# Antibody mutations against a DUF7661 domain-containing protein

Target, a DUF7661 domain-containing protein from Gammaproteobacteria: MTDNTSVRLDVFGRRITVVQGSDRWQAYYTSGDGKRRPVDGLVIPANRSEAEMIRYVADICHEWASPSHSEVVVLSESGPREEH

Starting antibody Fv, numbered sequentially along each chain: VH: EVQLVESGGGLVQPGGSLRLSCATSGFDFGIGSMSWVRQPPGKALEWLGFIVLNSDAGTTEYSASVKGRFSISRDNSQSILYLQMNTLRAEDSATYYCARNIIGQFHFKYWGQGTSVTVSS VL: DIVMTQSPSSLAVSAGEKVTMSCKSSQSLLESENDDNFLAWYQQKPGQSPKLLIYWASNRASGVPDRFTGSGSGTDFTLTINGVQAEDLAVYYCKQTYDSQTFGGGTKLELK

The two are predicted to dock like this:
């Protein structure tokens, strides 16, 4: 079951969803079949604020950047992504 | 500046075990993931598995062909990736590569030179 | 598992010619939110380690000449070499990373 808070990010031109869990933030791609595929190797420490998480993602994913895609941008307000 | 150097290959009998090492430098070893890939002589490349290198438990995934027989581990303090191969078979004979991907994308940007494993009686 | 099928298994062309080679997957590799395909191409010259050529189906890796072009989406992908040169003698592998990771069987390029 997904967690309380999810944040959609545009990370240097690629969109991912980052979901706050109990022991870490988890990042996902969304596949065409609706399944979430983890962004492997992008492990974000728990107890990071949203702003801290965003900075961490920008630092870790720096190789994704290009001249035309030089920023990490929040695509939606932080809040529950999945409710049940 | 990124360097990956495999070692530990050699001749081993069927049913035997061997541990390969991949010494790394030129990048932050504690971040991202790494894979092992093999290539039997004259045949195609085969991905074997990966490990997430971050300081957590080190999540791994393996191909069906080696799951249960091979295990991937690392020593973050020495920046070394390992492949433990057990219950070796003739079809495991290959050149073994370690590879490093762009974080989150599994596109192997960096490769070692390979180490040769021959499983023969 | 996703099966990757490359064709032809080998081909021979003259220097300067255009070469195309096919990679087909048993299921779609498309990530629809980003319109990206989980497909890469690798070049392996004789006696050497593989080298990344193309990632996300169509992005050239750093240092890869413009004559290499990746294209396709979903299940059908093509690597094109526009004006083959002597140094392009190699085996070319596609690899999917949509679910696990699977290489194709390779296409061997020979020059006449």
């Amino acid at each position: 079951m997904t967690d309380n808070t999810s944040v959609r990010l545009d990370v240097f031109g690629r969109r991912i969803t980052v979901v706050q869990g109990s022991d870490r933030w988890q990042a996902y791609y969304t596949s065409g079949d609706g399944k979430r595929r983890p962004v492997d190797g992008l492990v974000i420490p728990a107890n990071r604020s949203e702003a801290e998480m965003i900075r961490y993602v920008a630092d870790i994913c720096h190789e994704w950047a290009s001249p035309s895609h030089s920023e990490v941008v929040v695509l939606s307000e932080s809040g529950p992504r999945e409710e049940h | 500046e990124v360097q990956l150097v495999e070692s530990g290959g050699g001749l081993v009998q069927p049913g035997g075990s061997l541990r390969l090492s991949c010494a790394t430098s030129g990048f932050d070893f504690g971040i991202g993931s790494m894979s092992w890939v093999r290539q039997p002589p004259g045949k195609a490349l085969e991905w074997l598995g990966f490990i997430v290198l971050n300081s957590d438990a080190g999540t791994t995934e393996y191909s069906a062909s080696v799951k249960g027989r091979f295990s991937i581990s690392r020593d973050n303090s020495q920046s070394i990736l390992y492949l433990q191969m057990n219950t070796l078979r003739a079809e495991d004979s290959a050149t073994y590569y370690c590879a490093r991907n762009i974080i989150g994308q599994f596109h192997f940007k960096y490769w070692g030179q390979g180490t040769s494993v021959t499983v023969s009686s | 598992d996703i099966v990757m099928t490359q064709s032809p298994s080998s081909l021979a062309v003259s220097a300067g010619e255009k070469v195309t080679m096919s990679c087909k997957s048993s299921q779609s590799l498309l990530e629809s939110e980003n319109d990206d395909n989980f497909l890469a191409w690798y070049q392996q010259k004789p006696g050497q380690s593989p080298k990344l050529l193309i990632y996300w189906a169509s992005n050239r890796a750093s240092g890869v000449p413009d004559r290499f072009t990746g294209s396709g989406s979903g299940t059908d992908f093509t690597l094109t070499i526009n004006g083959v040169q002597a140094e392009d003698l190699a085996v070319y592998y596609c690899k999917q990373t949509y679910d696990s990771q699977t290489f194709g069987g390779g296409t061997k390029l020979e020059l006449k």

All structures and binding effects here are computed predictions that await experimental testing.

## VL D36N + F38N

Problem: In CDR-L1, VL Asp36 forms a salt bridge with target Arg14, and VL Phe38 rests against target Tyr29 and Arg37. What if both become asparagine?

Solution: Predicted affinity is about unchanged, so the starting design stays. The asparagines only graze the arginines, suggesting that the original contacts are dispensable.

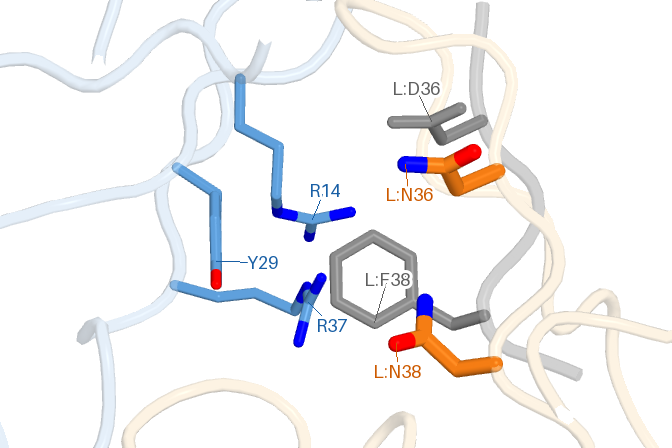
VL D36N + F38N, with old side chains gray, new ones orange, and target Arg14, Tyr29 and Arg37 blue. The close-ups each come from a single predicted structure, whose polar contacts are dashed; the description keeps to bonds found in a majority of the models.

## VL S32H + N34W

Problem: VL Ser32 brushes target residues 30–32. VL Asn34 contacts target Arg14 and Arg15, hydrogen-bonding to the latter's backbone. How do aromatic replacements fare?

Solution: Predicted binding is weaker. No reliable pose emerges to explain this, though losing asparagine's compact, hydrogen-bonding amide may contribute.

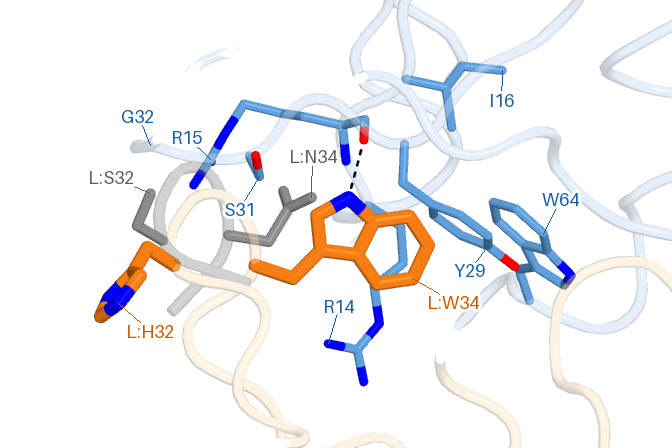
VL S32H + N34W with target Arg14, Arg15 and Ser31.

## VH I31R + VL Y98W

Problem: VH Ile31 in CDR-H1 touches target Ile60. VL Tyr98 in CDR-L3 hydrogen-bonds to target Ser31 and, through its backbone, Arg37. What do arginine and tryptophan do?

Solution: Predicted affinity rises, and both mutations carry forward. VH Arg31 forms a salt bridge with target Asp59 and bonds to its backbone, while VL Trp98 lies against target Arg37. Either change could explain the gain.

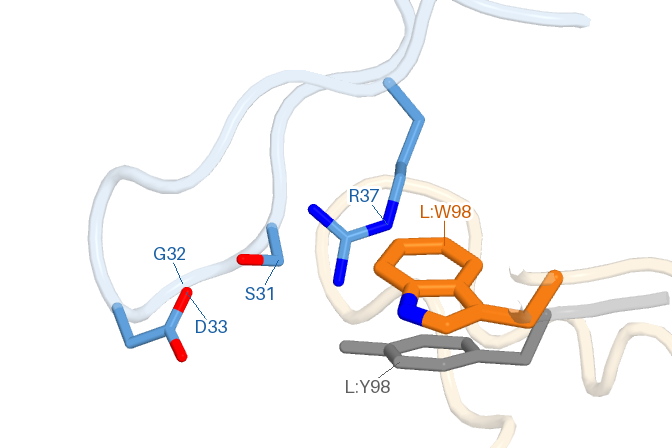
VL Y98W with target Ser31 and Arg37.

## VH G104K + VL S32G

Problem: The backbone of VH Gly104 in CDR-H3 hydrogen-bonds to target Tyr29 and Asp40. VL Ser32 now bonds to target Gly32's backbone. What follows from lysine and glycine, respectively?

Solution: Predicted affinity falls sharply against the best design so far, with no dependable pose. Lysine may not fit where glycine brings the backbones together.

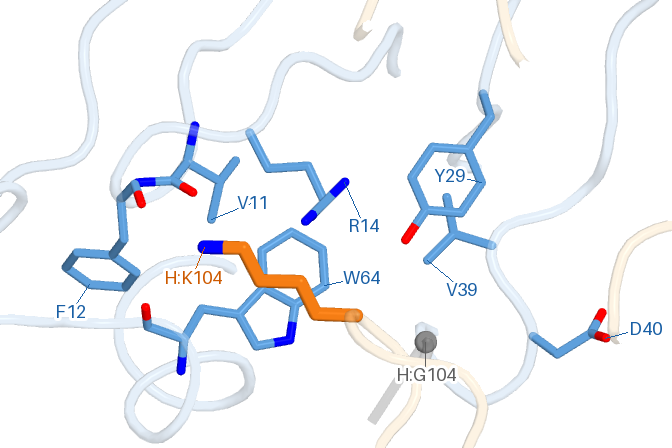
VH G104K, overlaid on the earlier pose, with target Tyr29, Asp40 and Trp64.

## VH R31K + VL F38Y

Problem: VH Arg31 engages target Asp59, and VL Phe38 touches target Tyr29. Do conservative swaps matter?

Solution: The predicted effect is negative. Tyrosine preserves the packing; lysine keeps the salt bridge and touches target Ile60, but loses the bond to Asp59's backbone. Arginine's branched tip may be better at making both polar contacts.

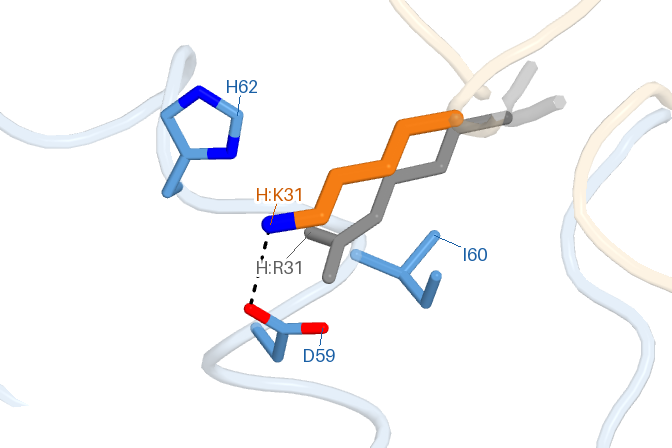
VH R31K with target Asp59, Ile60 and His62.

## VH N54T + I102L + VL N34D + F38S

Problem: VH Asn54 grazes target Val43, Tyr56 and Ile60, and VH Ile102 contacts target Glu63. VL Asn34 and Phe38 meet target Arg15 and Tyr29, respectively. What if all four change?

Solution: The design is predicted to bind far worse. Its placement is uncertain, and so is the cause, although aspartate lacks asparagine's side-chain hydrogen-bond donor.

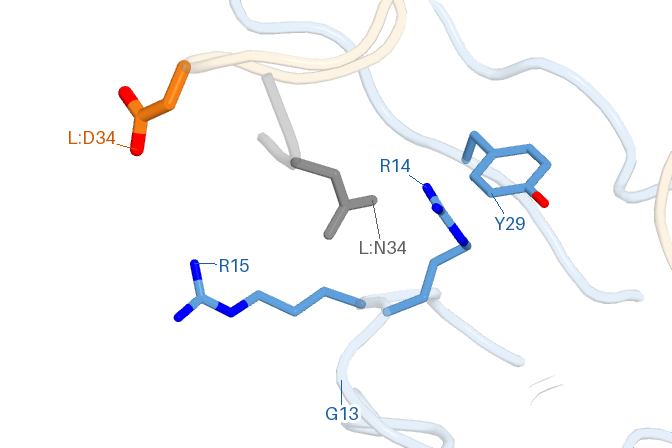
VL N34D, overlaid on the earlier pose, with target Arg14 and Arg15.

## VH G104W + VL W98A

Problem: VH Gly104 bonds to target Tyr29 and Asp40, and VL Trp98 rests on target Arg37. What if one grows and the other shrinks?

Solution: Predicted affinity decreases. VH Trp104 touches target Trp64 but loses glycine's bonds, and neighboring contacts with target Glu63 and Trp64 disappear, suggesting a displaced loop. VL Ala98 trades packing for a backbone bond to target Arg37.

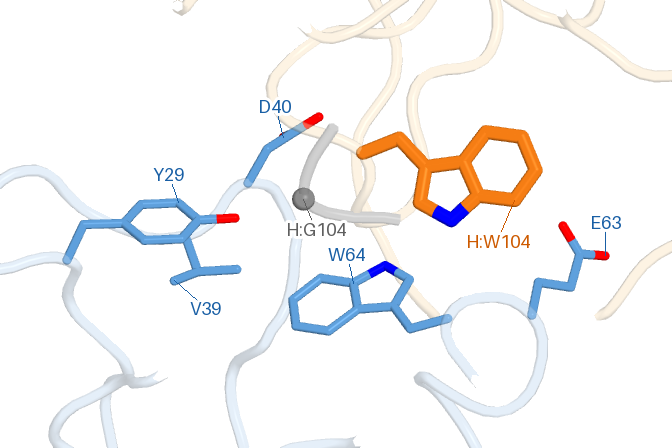
VH G104W with target Tyr29, Asp40 and Trp64.

## VH D56E + VL N59D

Problem: VH Asp56 in CDR-H2 scarcely reaches target Pro45, and VL Asn59 in CDR-L2 has no lasting contact. What comes of lengthening one acid and adding another?

Solution: Predicted affinity increases, making this the best design so far. VH Glu56 forms a salt bridge with target Arg48 and meets target Tyr56 through packing and a backbone hydrogen bond. VL Asp59 stays unengaged, so glutamate's reach is the likelier cause.

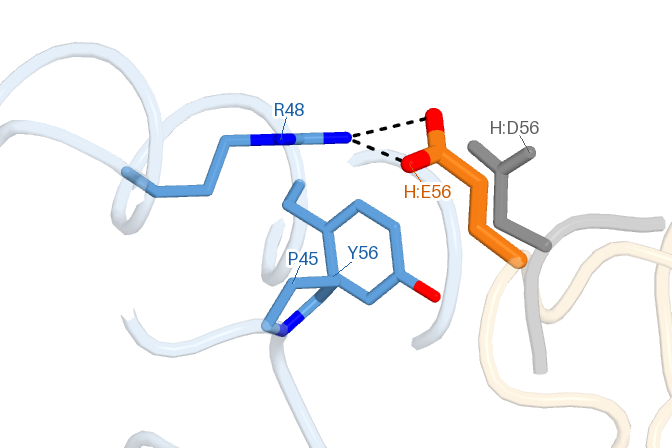
VH D56E, with the old binder overlaid on the new pose, beside target Pro45, Arg48 and Tyr56.

## VH I103P + VL S32D

Problem: VH Ile103 in CDR-H3 touches target Gly41 and Ile60, and its backbone bonds to target Trp64. VL Ser32 now bonds to the backbones of target Thr30 and Ser31. How do proline and aspartate fare?

Solution: Predicted binding is weaker. Proline keeps those contacts except Gly41, and aspartate bonds to target Gly32's backbone instead. Other contacts with target Thr30, Ile60 and His62 vanish, perhaps reflecting a shifted fit.

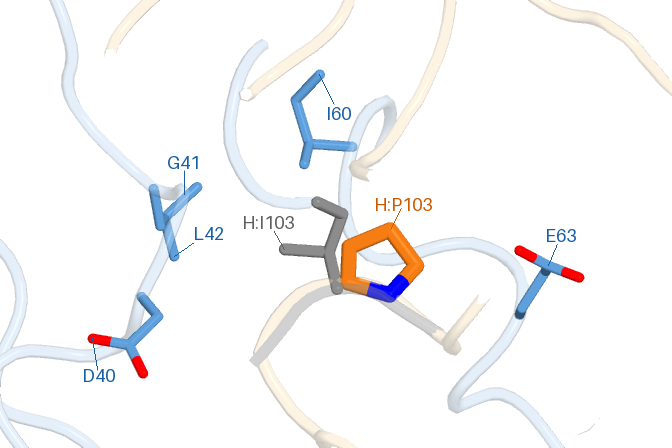
VH I103P with target Gly41 and Ile60.

## VH I103P + VL S32D + D36L + T97S

Problem: VH Ile103 and VL Ser32 start as before. VL Asp36 pairs with target Arg14, while VL Thr97 in CDR-L3 now lacks a stable contact. What do these four mutations do together?

Solution: The predicted effect is positive, and all four carry forward. VL Leu36 only skims target Arg14 and Tyr29, while VL Ser97's backbone bonds to target Arg37. VL Asp32 also touches target Ser31, and VH Phe106 gains packing against target Tyr29 and Arg37. Adding VL D36L + T97S reverses the previous result, possibly by letting VH Phe106 settle closer.

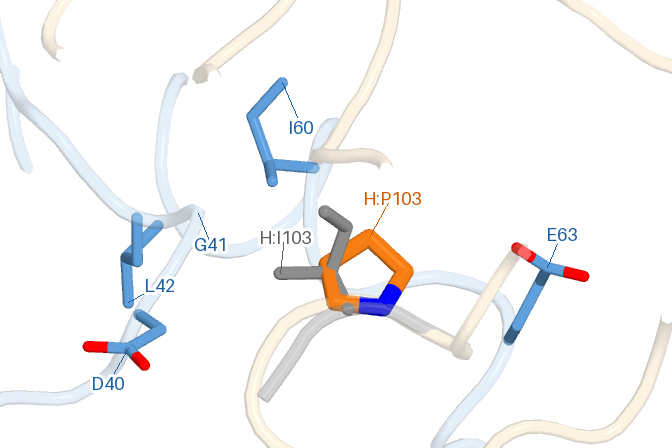
VH I103P with target Asp40, Gly41 and Ile60.

## VH G104S + VL E31I + N34R + S100D

Problem: VH Gly104 bonds to target Tyr29 and Asp40, and VL Glu31 touches target Tyr29 and Thr30. VL Asn34 meets target Arg14 and Arg15, and VL Ser100's backbone bonds to target Arg37. What does replacing them do?

Solution: Predicted affinity falls steeply. Without a trustworthy pose the cause is unclear, but losing glycine and placing arginine beside two target arginines are both suspects.

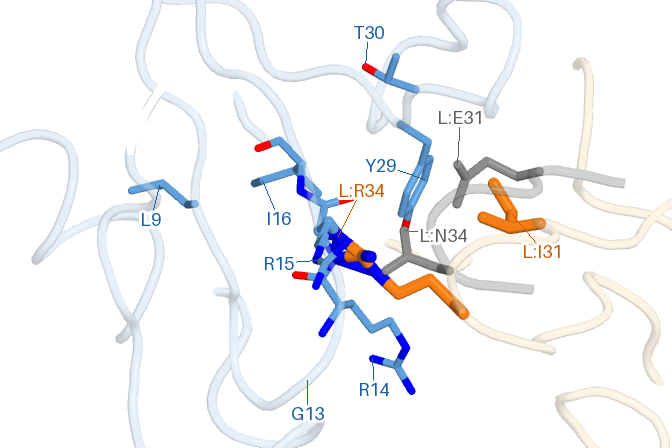
VL E31I + N34R with target Arg14, Arg15, Tyr29 and Thr30.

## VH A57G + VL E31H

Problem: VH Ala57 in CDR-H2 makes no persistent contact, and VL Glu31 lies against target Tyr29 and Thr30. How do glycine and histidine compare?

Solution: The design is predicted to bind worse. Glycine remains unengaged, while histidine adds contact with target Ser31 and a bond to Thr30's backbone. However, VH Arg31 and VL Trp98 lose packing, which may outweigh these additions.

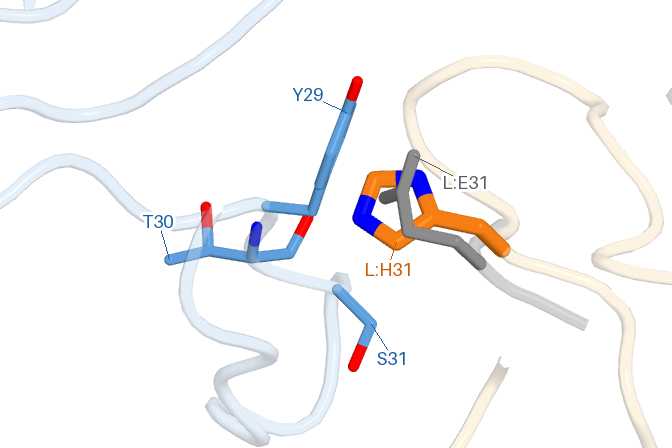
VL E31H with target Tyr29, Thr30 and Ser31.

## VH F106K + VL E31H

Problem: VH Phe106 in CDR-H3 sits against target Tyr29, Arg37 and Asp40, and VL Glu31 against target Tyr29 and Thr30. What if lysine accompanies the histidine?

Solution: Predicted binding is much weaker. Histidine makes the same contacts as last time. Lysine forms a salt bridge with target Asp40 but leaves Tyr29 and Arg37, and contacts elsewhere disappear. The larger drop suggests that charge pairing cannot replace the ring's packing.

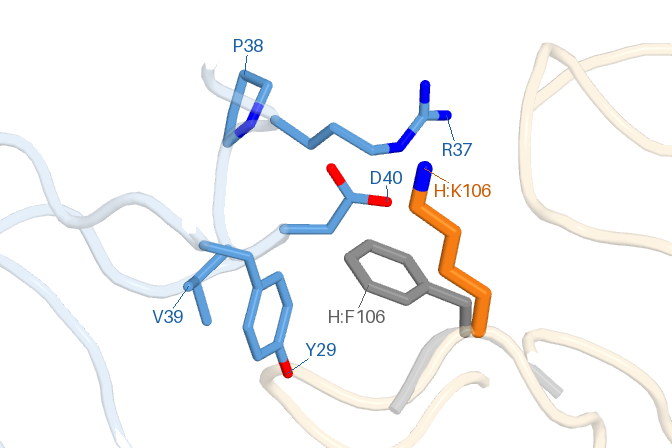
VH F106K with target Tyr29, Arg37 and Asp40.

## VH T59Y + G104D

Problem: VH Thr59 in CDR-H2 grazes target Arg24, and VH Gly104 bonds to target Tyr29 and Asp40. What do tyrosine and aspartate bring?

Solution: Predicted affinity decreases. Tyrosine reaches target Val43, but aspartate merely brushes target Arg14 and Trp64. Losing glycine's bonds, along with VH Pro103's bond to target Trp64, probably explains the decline.

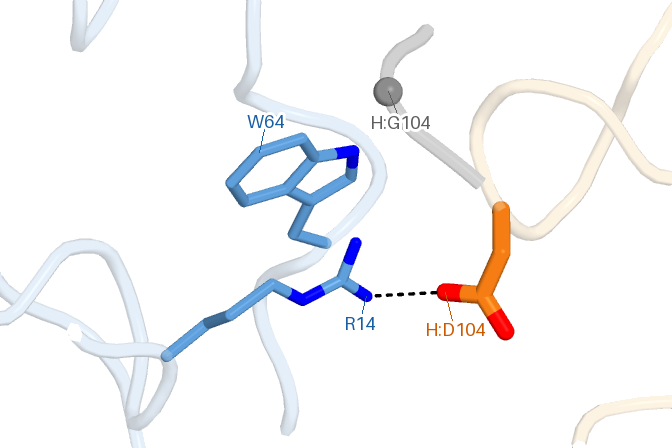
VH G104D, with the old binder overlaid on the new pose, beside target Arg14 and Trp64.

## VH Q105N + VL E31H

Problem: VH Gln105 in CDR-H3 leans on target Trp64, and VL Glu31 on target Tyr29 and Thr30. What about a shorter amide plus histidine?

Solution: The predicted effect is negative. Asparagine leaves target Trp64 and hydrogen-bonds to target Arg14, while histidine keeps glutamate's packing. Shorter reach may matter, but histidine, present in two other weakened designs, could also be responsible.

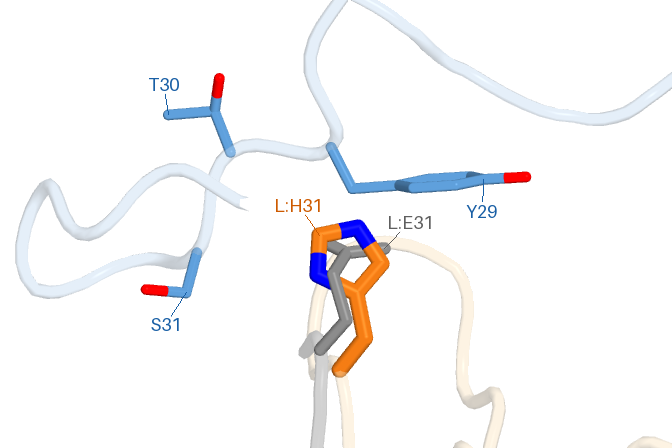
VL E31H beside target Tyr29, Thr30 and Ser31.

## What this target wants

The overall best design carries VH I31R + D56E + I103P and VL S32D + D36L + N59D + T97S + Y98W. It is predicted to bind far better than the start, with moderate confidence in its modelled interface.

Final sequence: VH: EVQLVESGGGLVQPGGSLRLSCATSGFDFGRGSMSWVRQPPGKALEWLGFIVLNSEAGTTEYSASVKGRFSISRDNSQSILYLQMNTLRAEDSATYYCARNIPGQFHFKYWGQGTSVTVSS VL: DIVMTQSPSSLAVSAGEKVTMSCKSSQSLLEDENDLNFLAWYQQKPGQSPKLLIYWASDRASGVPDRFTGSGSGTDFTLTINGVQAEDLAVYYCKQSWDSQTFGGGTKLELK

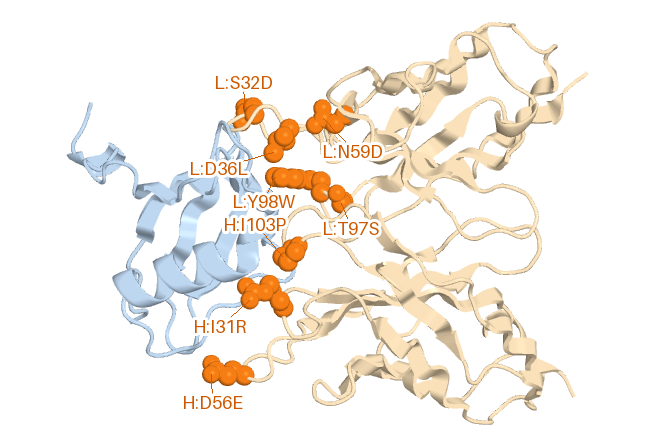
The final complex, with the target pale blue, the binder pale orange and mutated side chains as orange spheres.

The predictions favor a close-fitting CDR-H3: glycine at VH 104 for backbone bonds to target Tyr29 and Asp40, an aromatic ring at VH 106, and possibly glutamine at VH 105 against target Trp64.

Around it, they favor arginine at VH 31 against target Asp59, tryptophan at VL 98 along target Lys35–Arg37, and a small amide at VL 34 for target Arg15's backbone. Glutamate at VH 56 probably helped, although its salt bridge is not evident in the final model. The salt bridge from VL 36 appears expendable.

Designs that replace VH Gly104, VH Phe106, VL Glu31 or VL Asn34 are all predicted to bind worse, so such changes look best avoided, though none was tested alone. Context matters too: VH I103P + VL S32D is favored only alongside VL D36L + T97S.